Side-chain swaps in a minibinder for a Pseudomonas tail fiber assembly protein

The target is a tail fiber assembly protein from Pseudomonas: MPYAAEGVVSTEALPDGIEISEDQYNQAIEGMCAGLVVTVTDGFKVSAPPEPPPIPEPSEEDLAAMALSQRDGLLAIAAIRIAPLQDAVDLGEATDAEVSLLTEWKVYRVALNRLPEQAGYPNEIDWPVQPS

The starting binder: SEEEELFQFLAYLNLYVDQIRKYKTELKQRVAFHFVFKYFFDYYGLPESDSIYERAWEYLQKKLQ

Structure prediction before any mutation:
Amino acid sequence: MPYAAEGVVSTEALPDGIEISEDQYNQAIEGMCAGLVVTVTDGFKVSAPPEPPPIPEPSEEDLAAMALSQRDGLLAIAAIRIAPLQDAVDLGEATDAEVSLLTEWKVYRVALNRLPEQAGYPNEIDWPVQPS
Amino acid sequence: SEEEELFQFLAYLNLYVDQIRKYKTELKQRVAFHFVFKYFFDYYGLPESDSIYERAWEYLQKKLQ
Repeated sequence: MPYAAEGVVSTEALPDGIEISEDQYNQAIEGMCAGLVVTVTDGFKVSAPPEPPPIPEPSEEDLAAMALSQRDGLLAIAAIRIAPLQDAVDLGEATDAEVSLLTEWKVYRVALNRLPEQAGYPNEIDWPVQPS
Repeated sequence: SEEEELFQFLAYLNLYVDQIRKYKTELKQRVAFHFVFKYFFDYYGLPESDSIYERAWEYLQKKLQ
């Protein structure tokens, strides 16, 4: 049994949702493909959307939080790439190419950790280039 | 289902594309996108999905080109 609430339909129950028929569910899906919206305040309807509310201006705090989240993802990748190169060095088996690549990844990881020290942070960030 | 929620969120996200395009950096656009994602899923009481989030972000980046 499908359900509808303001702006959404589901095959599972929704908060403040009403039960709708499968025909109404299909009507909602087709309407939303054409840019319409579902409302349930005065019964199930599929109609033109209201003007959306404006998005708040991103603050420096918001930008910093997002940048650090992205940085942490890149740090995780760097850790995966560094570990086997470091093992090769530790075992005395690293090639000259492996030592060079290890250095490049470590330089990259240090630059990532220091992003907040950049003069333009967080508004303008010079992202270090990931080694190949 | 996840596909139904993605479809519905993309329809909602399209209402904001012009507003998001006005931001000059990708970082600002991603923060604005994050706000739109939170508005939709919190307002309608739907469970958030990392898959929907990332797929919708990729969709938005193509629209912003």

Every structure here is modeled and every effect on binding is a prediction, with nothing measured.

1. The predicted effect of V31→I on binding is strongly negative. V31, in the binder's second helix, nestles among target P58, D62, L63 and M66. With isoleucine, the binder has no reliably modeled placement. The site may be too tight for an extra carbon, but there are no dependable contacts to confirm this. V31 stays.

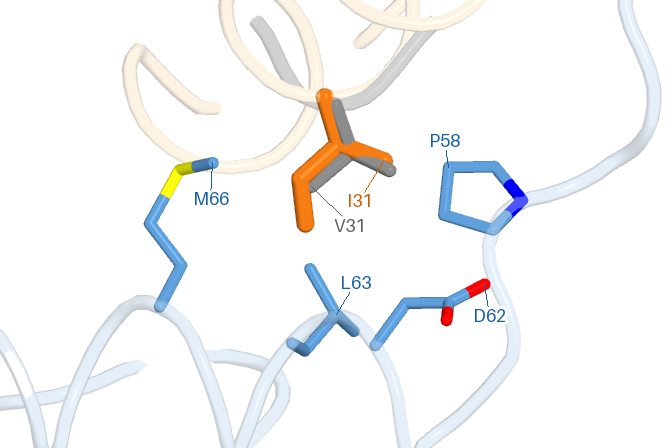
V31→I beside target P58, D62, L63 and M66, with the old side chain gray, the new one orange and target residues blue. Only one of the repeated predictions is pictured each time, with dashes for its possible hydrogen bonds; only those that persist from model to model count as bonds in the text.

2. Following Q19→R, predicted binding is essentially unaltered. Q19, in the binder's first helix, lies against target P54 and I55 and hydrogen-bonds to the I55 backbone. Arginine still touches I55 but bonds to the backbone of P52 and P53, apparently an even exchange. The working design keeps Q19.

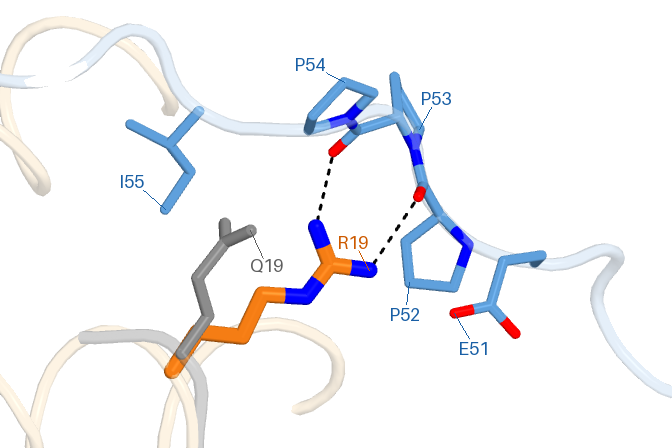
Q19→R beside target E51 through I55.

3. Q8→M, L27→T, F35→Y and G45→L together are predicted to be unfavorable. Methionine cannot make glutamine's hydrogen bond to the target's V9 backbone, and retains only target M32. The shorter T27 gives up target A67. Y35 gains hydrogen bonds to target S59 and D62 but leaves I55, while loop residue L45 finds no lasting partner. No one swap can be blamed, and all are dropped.

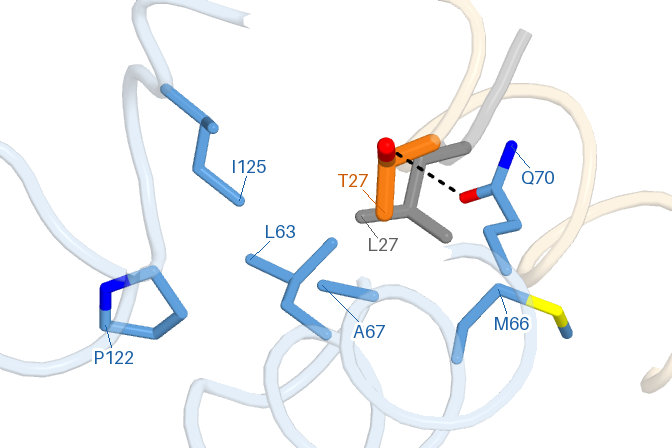
L27→T beside target L63, M66, A67, Q70, P122 and I125.

4. With the working design as the baseline, Q8→N raises predicted affinity. The shorter amide in the first helix keeps the bond to the target's V9 backbone and the contact with V8, though it no longer reaches M32. Binder E4 moves its hydrogen bond from target Y25 to S10, and binder Q19 gains one to the P53 backbone. Asparagine may let the helix settle better against the target's strand. N8 is carried forward.

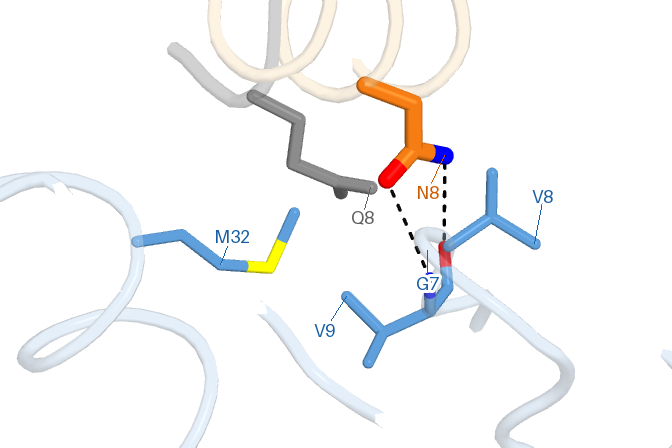
Q8→N beside target G7, V8, V9 and M32.

5. Carrying Y44→K, the binder is expected to bind much like the working design. Both side chains, at the end of the second helix, hydrogen-bond to the target's E6 backbone. Lysine gives up the ring's contact with target V8, which therefore seems to matter little. Y44 is retained.

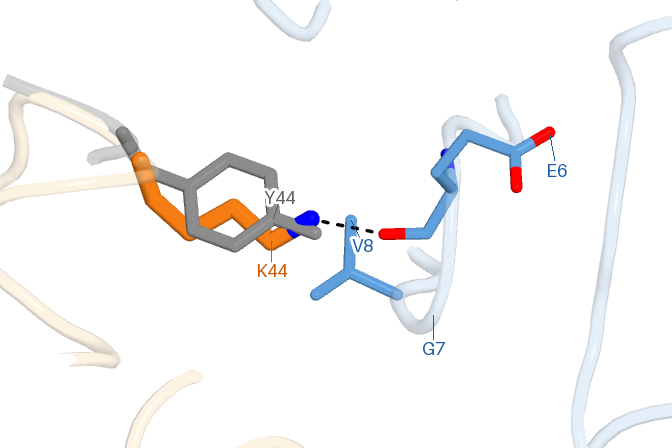
Y44→K beside target E6, G7 and V8.

6. Next comes Y23→F, which helps predicted binding. In the loop after the binder's first helix, tyrosine touches only target P58, whereas phenylalanine rests against I55, E57 and P58. Without a hydroxyl that needs water or a bonding partner, the ring can probably lie closer to this largely nonpolar stretch. F23 joins the working design.

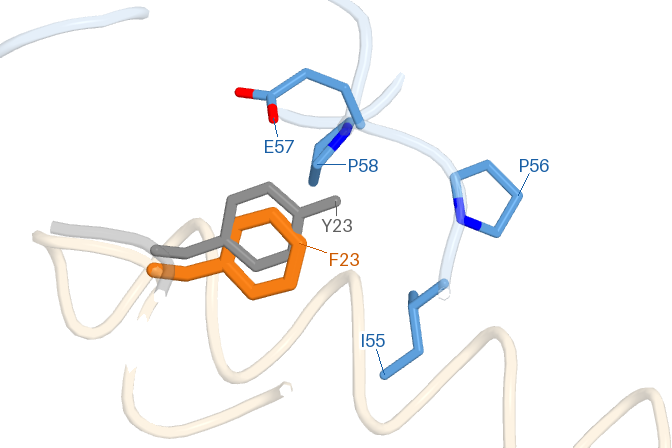
Y23→F beside target I55, P56, E57 and P58.

7. The combined effect of F7→L, F23→V, F40→L and Y53→E on predicted binding is strongly negative. F7 had covered target I29, M32 and C33, F23 the I55 to P58 stretch, and F40 target V8, while Y53 only grazed M66. None of the replacements holds a stable contact. Lost aromatic surface is a plausible cause, though the shares cannot be separated. The set is discarded.

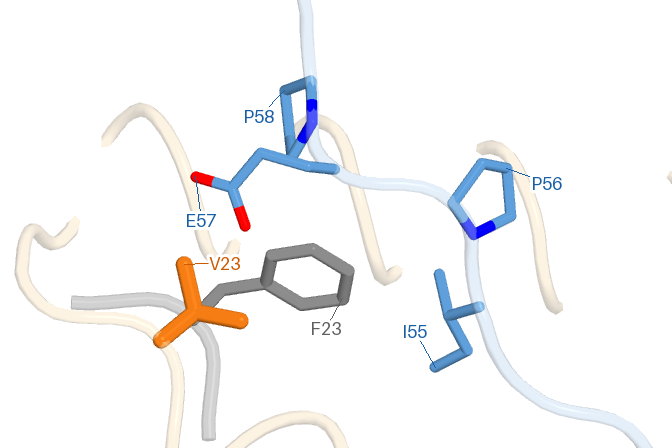
F23→V beside target I55, P56, E57 and P58.

8. Following F7→L alone, modeled binding is reduced. From the first helix, phenylalanine spans I29, M32 and C33 on a target helix, but leucine reaches only I29. Hydrophobic character by itself seems insufficient for so broad a patch. The loss is smaller than in step 7, suggesting that the other swaps there also cost something. F7 remains.

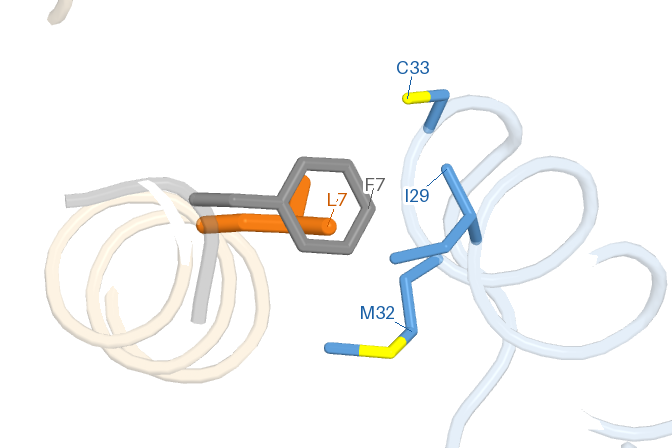
F7→L beside target I29, M32 and C33.

9. A11→G is predicted to be highly unfavorable. The alanine methyl, one helical turn beyond binder F7, touches target M32, and glycine has no side chain to take its place. Glycine also tends to loosen helices, which may be why so small a deletion costs so much. A11 is kept.

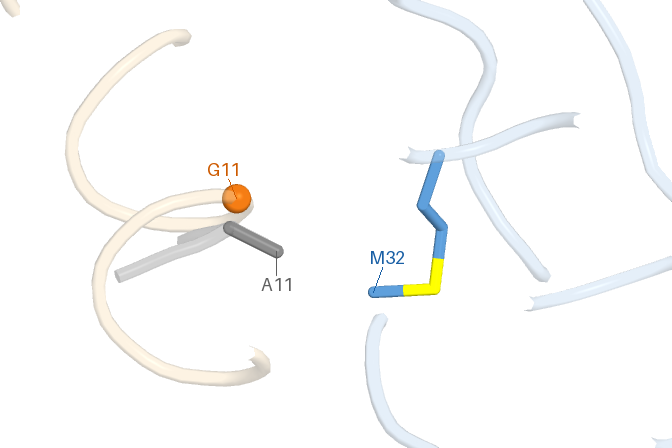
A11→G beside target M32.

10. Relative to the working design, F7→I lowers predicted affinity. Like leucine, isoleucine holds target I29 and loses M32 and C33. That differently branched side chains fall short in the same way points to a need for the broad, flat ring. F7 stays.

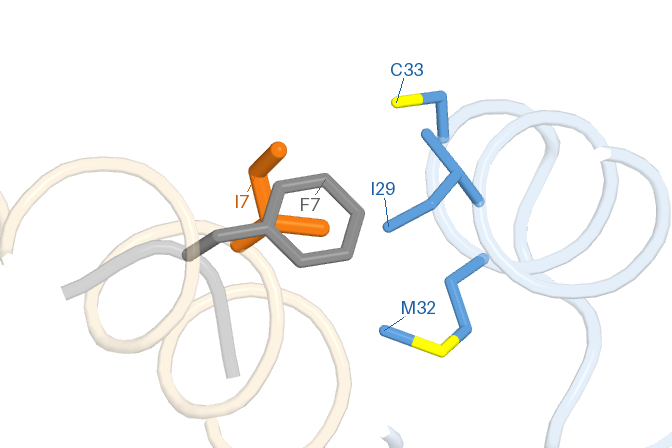
F7→I beside target I29, M32 and C33.

11. Carrying Q19→R, now alongside N8 and F23, the binder is predicted to bind far worse than the working design. Glutamine here bonds to the backbone of target P52, P53 and I55. Arginine forms a salt bridge with target E51 and keeps the P52 bond, but leaves P53, P54 and I55. In step 2 it stayed on I55 and displaced a sparser network, which may explain why it was tolerated then. The swap is not adopted.

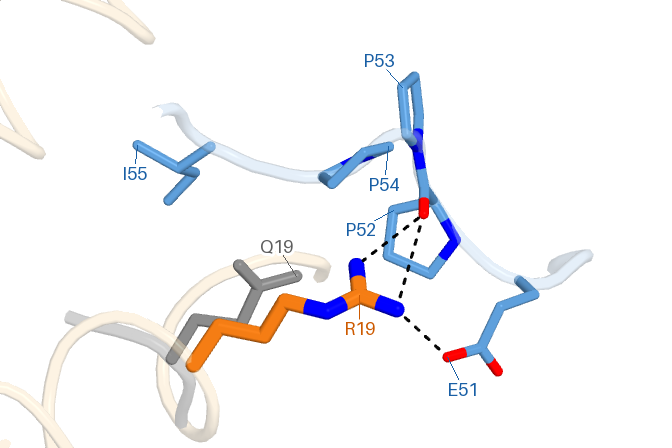
Q19→R beside target E51 through I55.

12. Consider Q19→L, which hurts predicted binding. Leucine touches only target P52 and cannot hydrogen-bond. Proline-rich segments expose backbone carbonyls, so they can reward a polar side chain despite their nonpolar rings. The contacts do not explain why leucine costs less than arginine did in step 11. Q19 is retained.

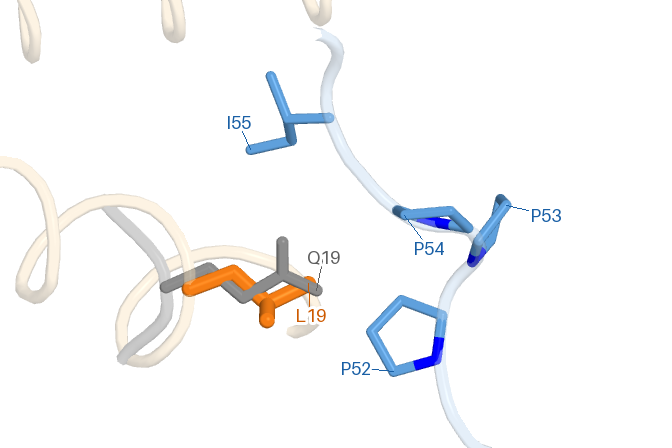
Q19→L beside target P52, P53, P54 and I55.

13. The predicted effect of F7→I, L15→N, F35→K and F40→Y together is strongly negative. I7 merely brushes target I29 and C33, and Y40 has little hold on V8. N15 exchanges target V37 for P52. K35 makes a salt bridge with target D62 but gives up the ring's contact with P56. F7→I is already unfavorable alone, and the others probably deepen the loss. None is kept.

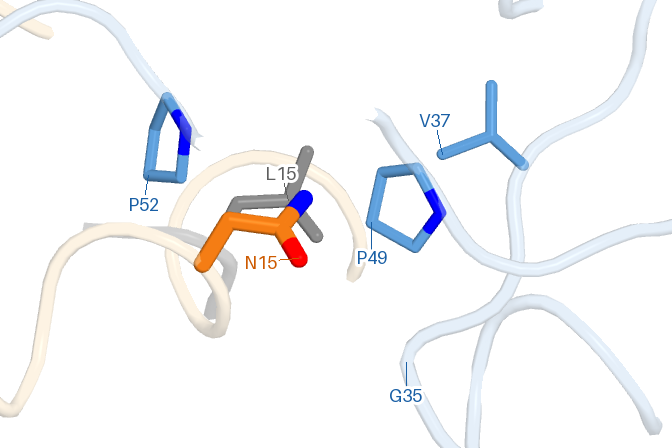
L15→N beside target G35, V37, P49 and P52.

14. Following E4→D, Y16→R, A32→R and F35→Y, predicted binding is greatly reduced. D4 still bonds to target S10 and T11. R16 and R32 both lose target I55, although R32 pairs with E57, and Y35 shifts from D62 toward I55 and P58. Binder Q19 and F23 also lose interactions with I55. Long charged side chains may disrupt the nonpolar cradle around that residue, but no swap is isolated. The working design stands.

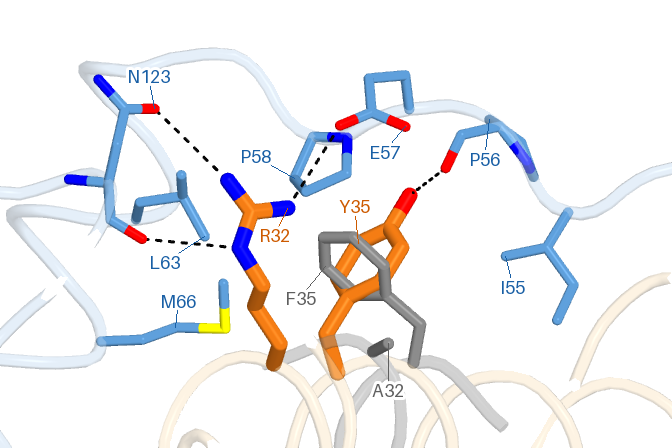
F35→Y and A32→R beside target I55 through P58, L63, M66 and N123, with the old binder laid onto the new pose.

15. E4→D, L15→Q, V17→I and K28→Y together are predicted to be favorable. D4 preserves the hydrogen bonds to target S10 and T11 with a shorter side chain. Q15 keeps target P49 but loses V37, and position 17 stays clear of the target. In the second helix, Y28 still rests on target P58 and L63, and trades lysine's salt bridge with E57 for a hydrogen bond to N123. Binder R30 also gains contact with target Q70. The credit cannot be divided, and all four swaps enter the working design.

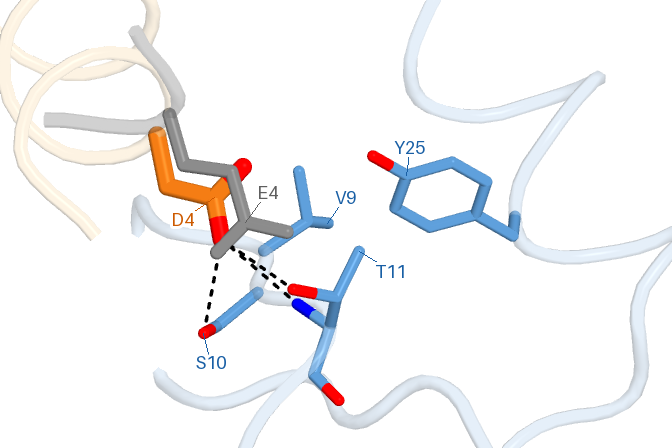
E4→D beside target V9, S10, T11 and Y25.

16. Against this new baseline, Y53→F leaves predicted affinity about the same. Tyrosine, in the binder's third helix, only skims target M66, and phenylalanine makes no persistent contact. The hydroxyl apparently contributes little at the fringe of the interface. Y53 stays.

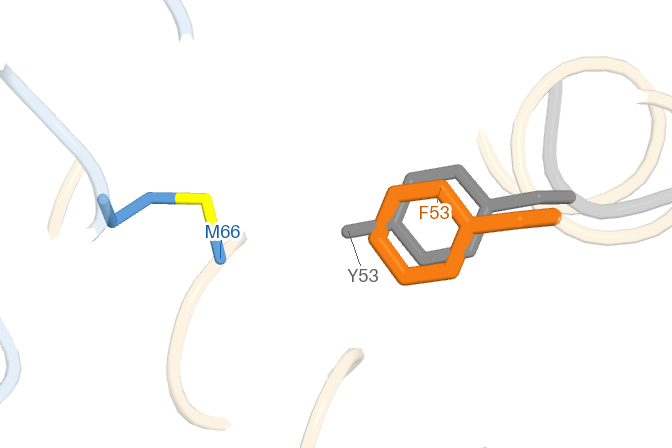
Y53→F beside target M66.

17. Carrying N8→M, Q15→M, Q19→I and F40→I, the binder is expected to bind far worse than the working design. M8 loses the bond to the target's V9 backbone, and I19 those to P53 and I55. I40 leaves target V8, while M15 adds contact with P52. The loss of backbone bonds echoes steps 3 and 12 and is a likely, though unisolated, cause. These swaps are set aside.

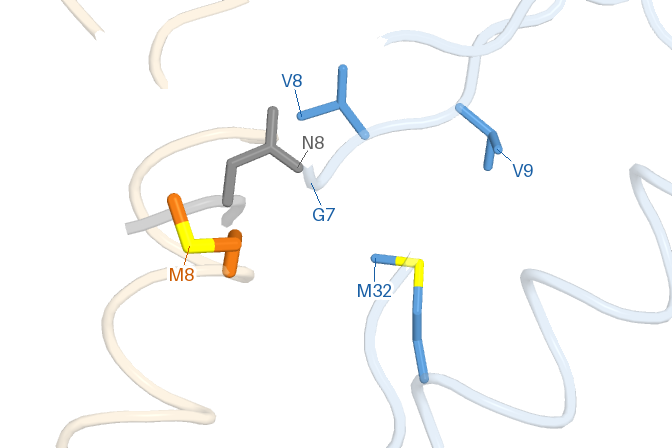
N8→M beside target G7, V8, V9 and M32.

18. Take D4→E, F7→Y, A11→S and Y53→F together: they hurt predicted binding severely. E4 bonds to target Y25 in place of S10. Y7 loses target I29 and only grazes M32 and C33, S11 brings a hydroxyl next to M32, and F53 is out of contact. Y53→F alone was neutral, so suspicion falls on the others, perhaps especially on the polar groups introduced at a hydrophobic patch. None is carried forward.

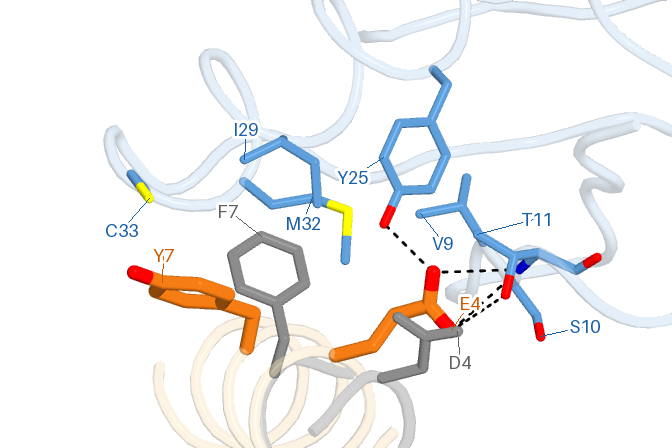
D4→E and F7→Y beside target V9, S10, T11, Y25, I29, M32 and C33.

19. The predicted effect of Y16→F on binding is neutral. Both rings, in the first helix, lie against target P52 and I55, and phenylalanine also touches P53. The ring appears to do the work, leaving the hydroxyl dispensable. The working design keeps Y16.

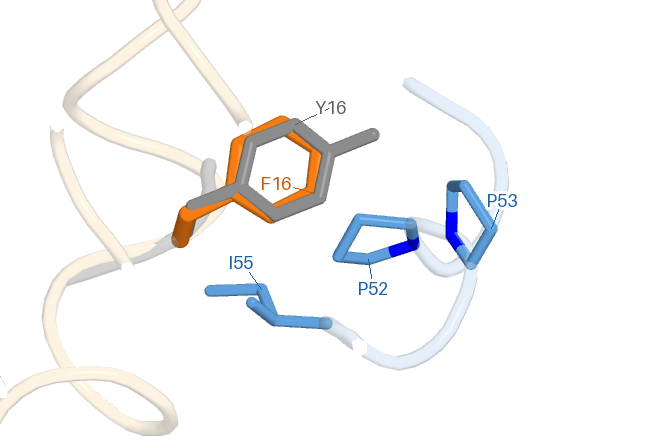
Y16→F beside target P52, P53 and I55.

The best design is the one from step 15, carrying E4→D, Q8→N, L15→Q, V17→I, Y23→F and K28→Y. It has a confidently modeled interface and is predicted to bind far better than the starting binder.

Its sequence: SEEDELFNFLAYLNQYIDQIRKFKTELYQRVAFHFVFKYFFDYYGLPESDSIYERAWEYLQKKLQ

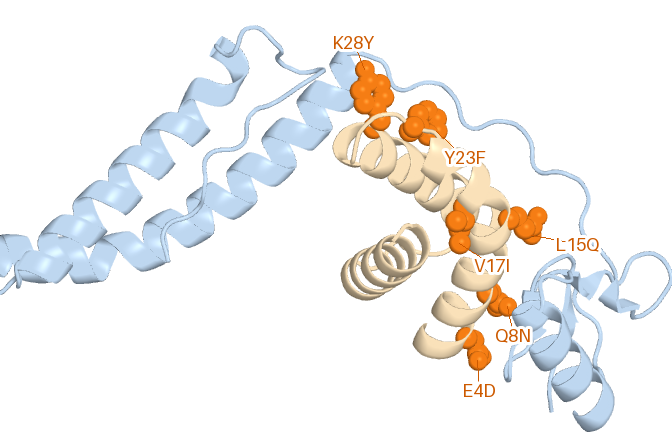
The final complex, with the target pale blue, the binder pale orange and side chains that differ from the start as orange spheres.

At the target's I29, M32 and C33 patch, the predictions favor phenylalanine at binder position 7 and alanine at 11. Along the target's V8 to T11 segment, they favor asparagine at 8 to bond with the backbone. Aspartate at 4 and phenylalanine at 40 accompany it in the best design, though neither was tested alone.

Along the target's proline-rich stretch, the predictions favor glutamine at binder position 19 for backbone hydrogen bonds, phenylalanine at 23, and either tyrosine or phenylalanine at 16. Binder I20, A32, F35 and V36 complete a nonpolar enclosure around target I55. Against the target helix bearing L63 and M66, valine is preferred to isoleucine at binder position 31, with L27, Y28, R30 and H34 around it. Binder positions 44 and 53 tolerate the single swaps tried.

The predictions argue against aliphatic replacements for F7, glycine at 11, and nonpolar side chains where amides bond to the target's backbone. They also give no support to buying a salt bridge at the expense of close contact with the target's I55 and neighboring prolines.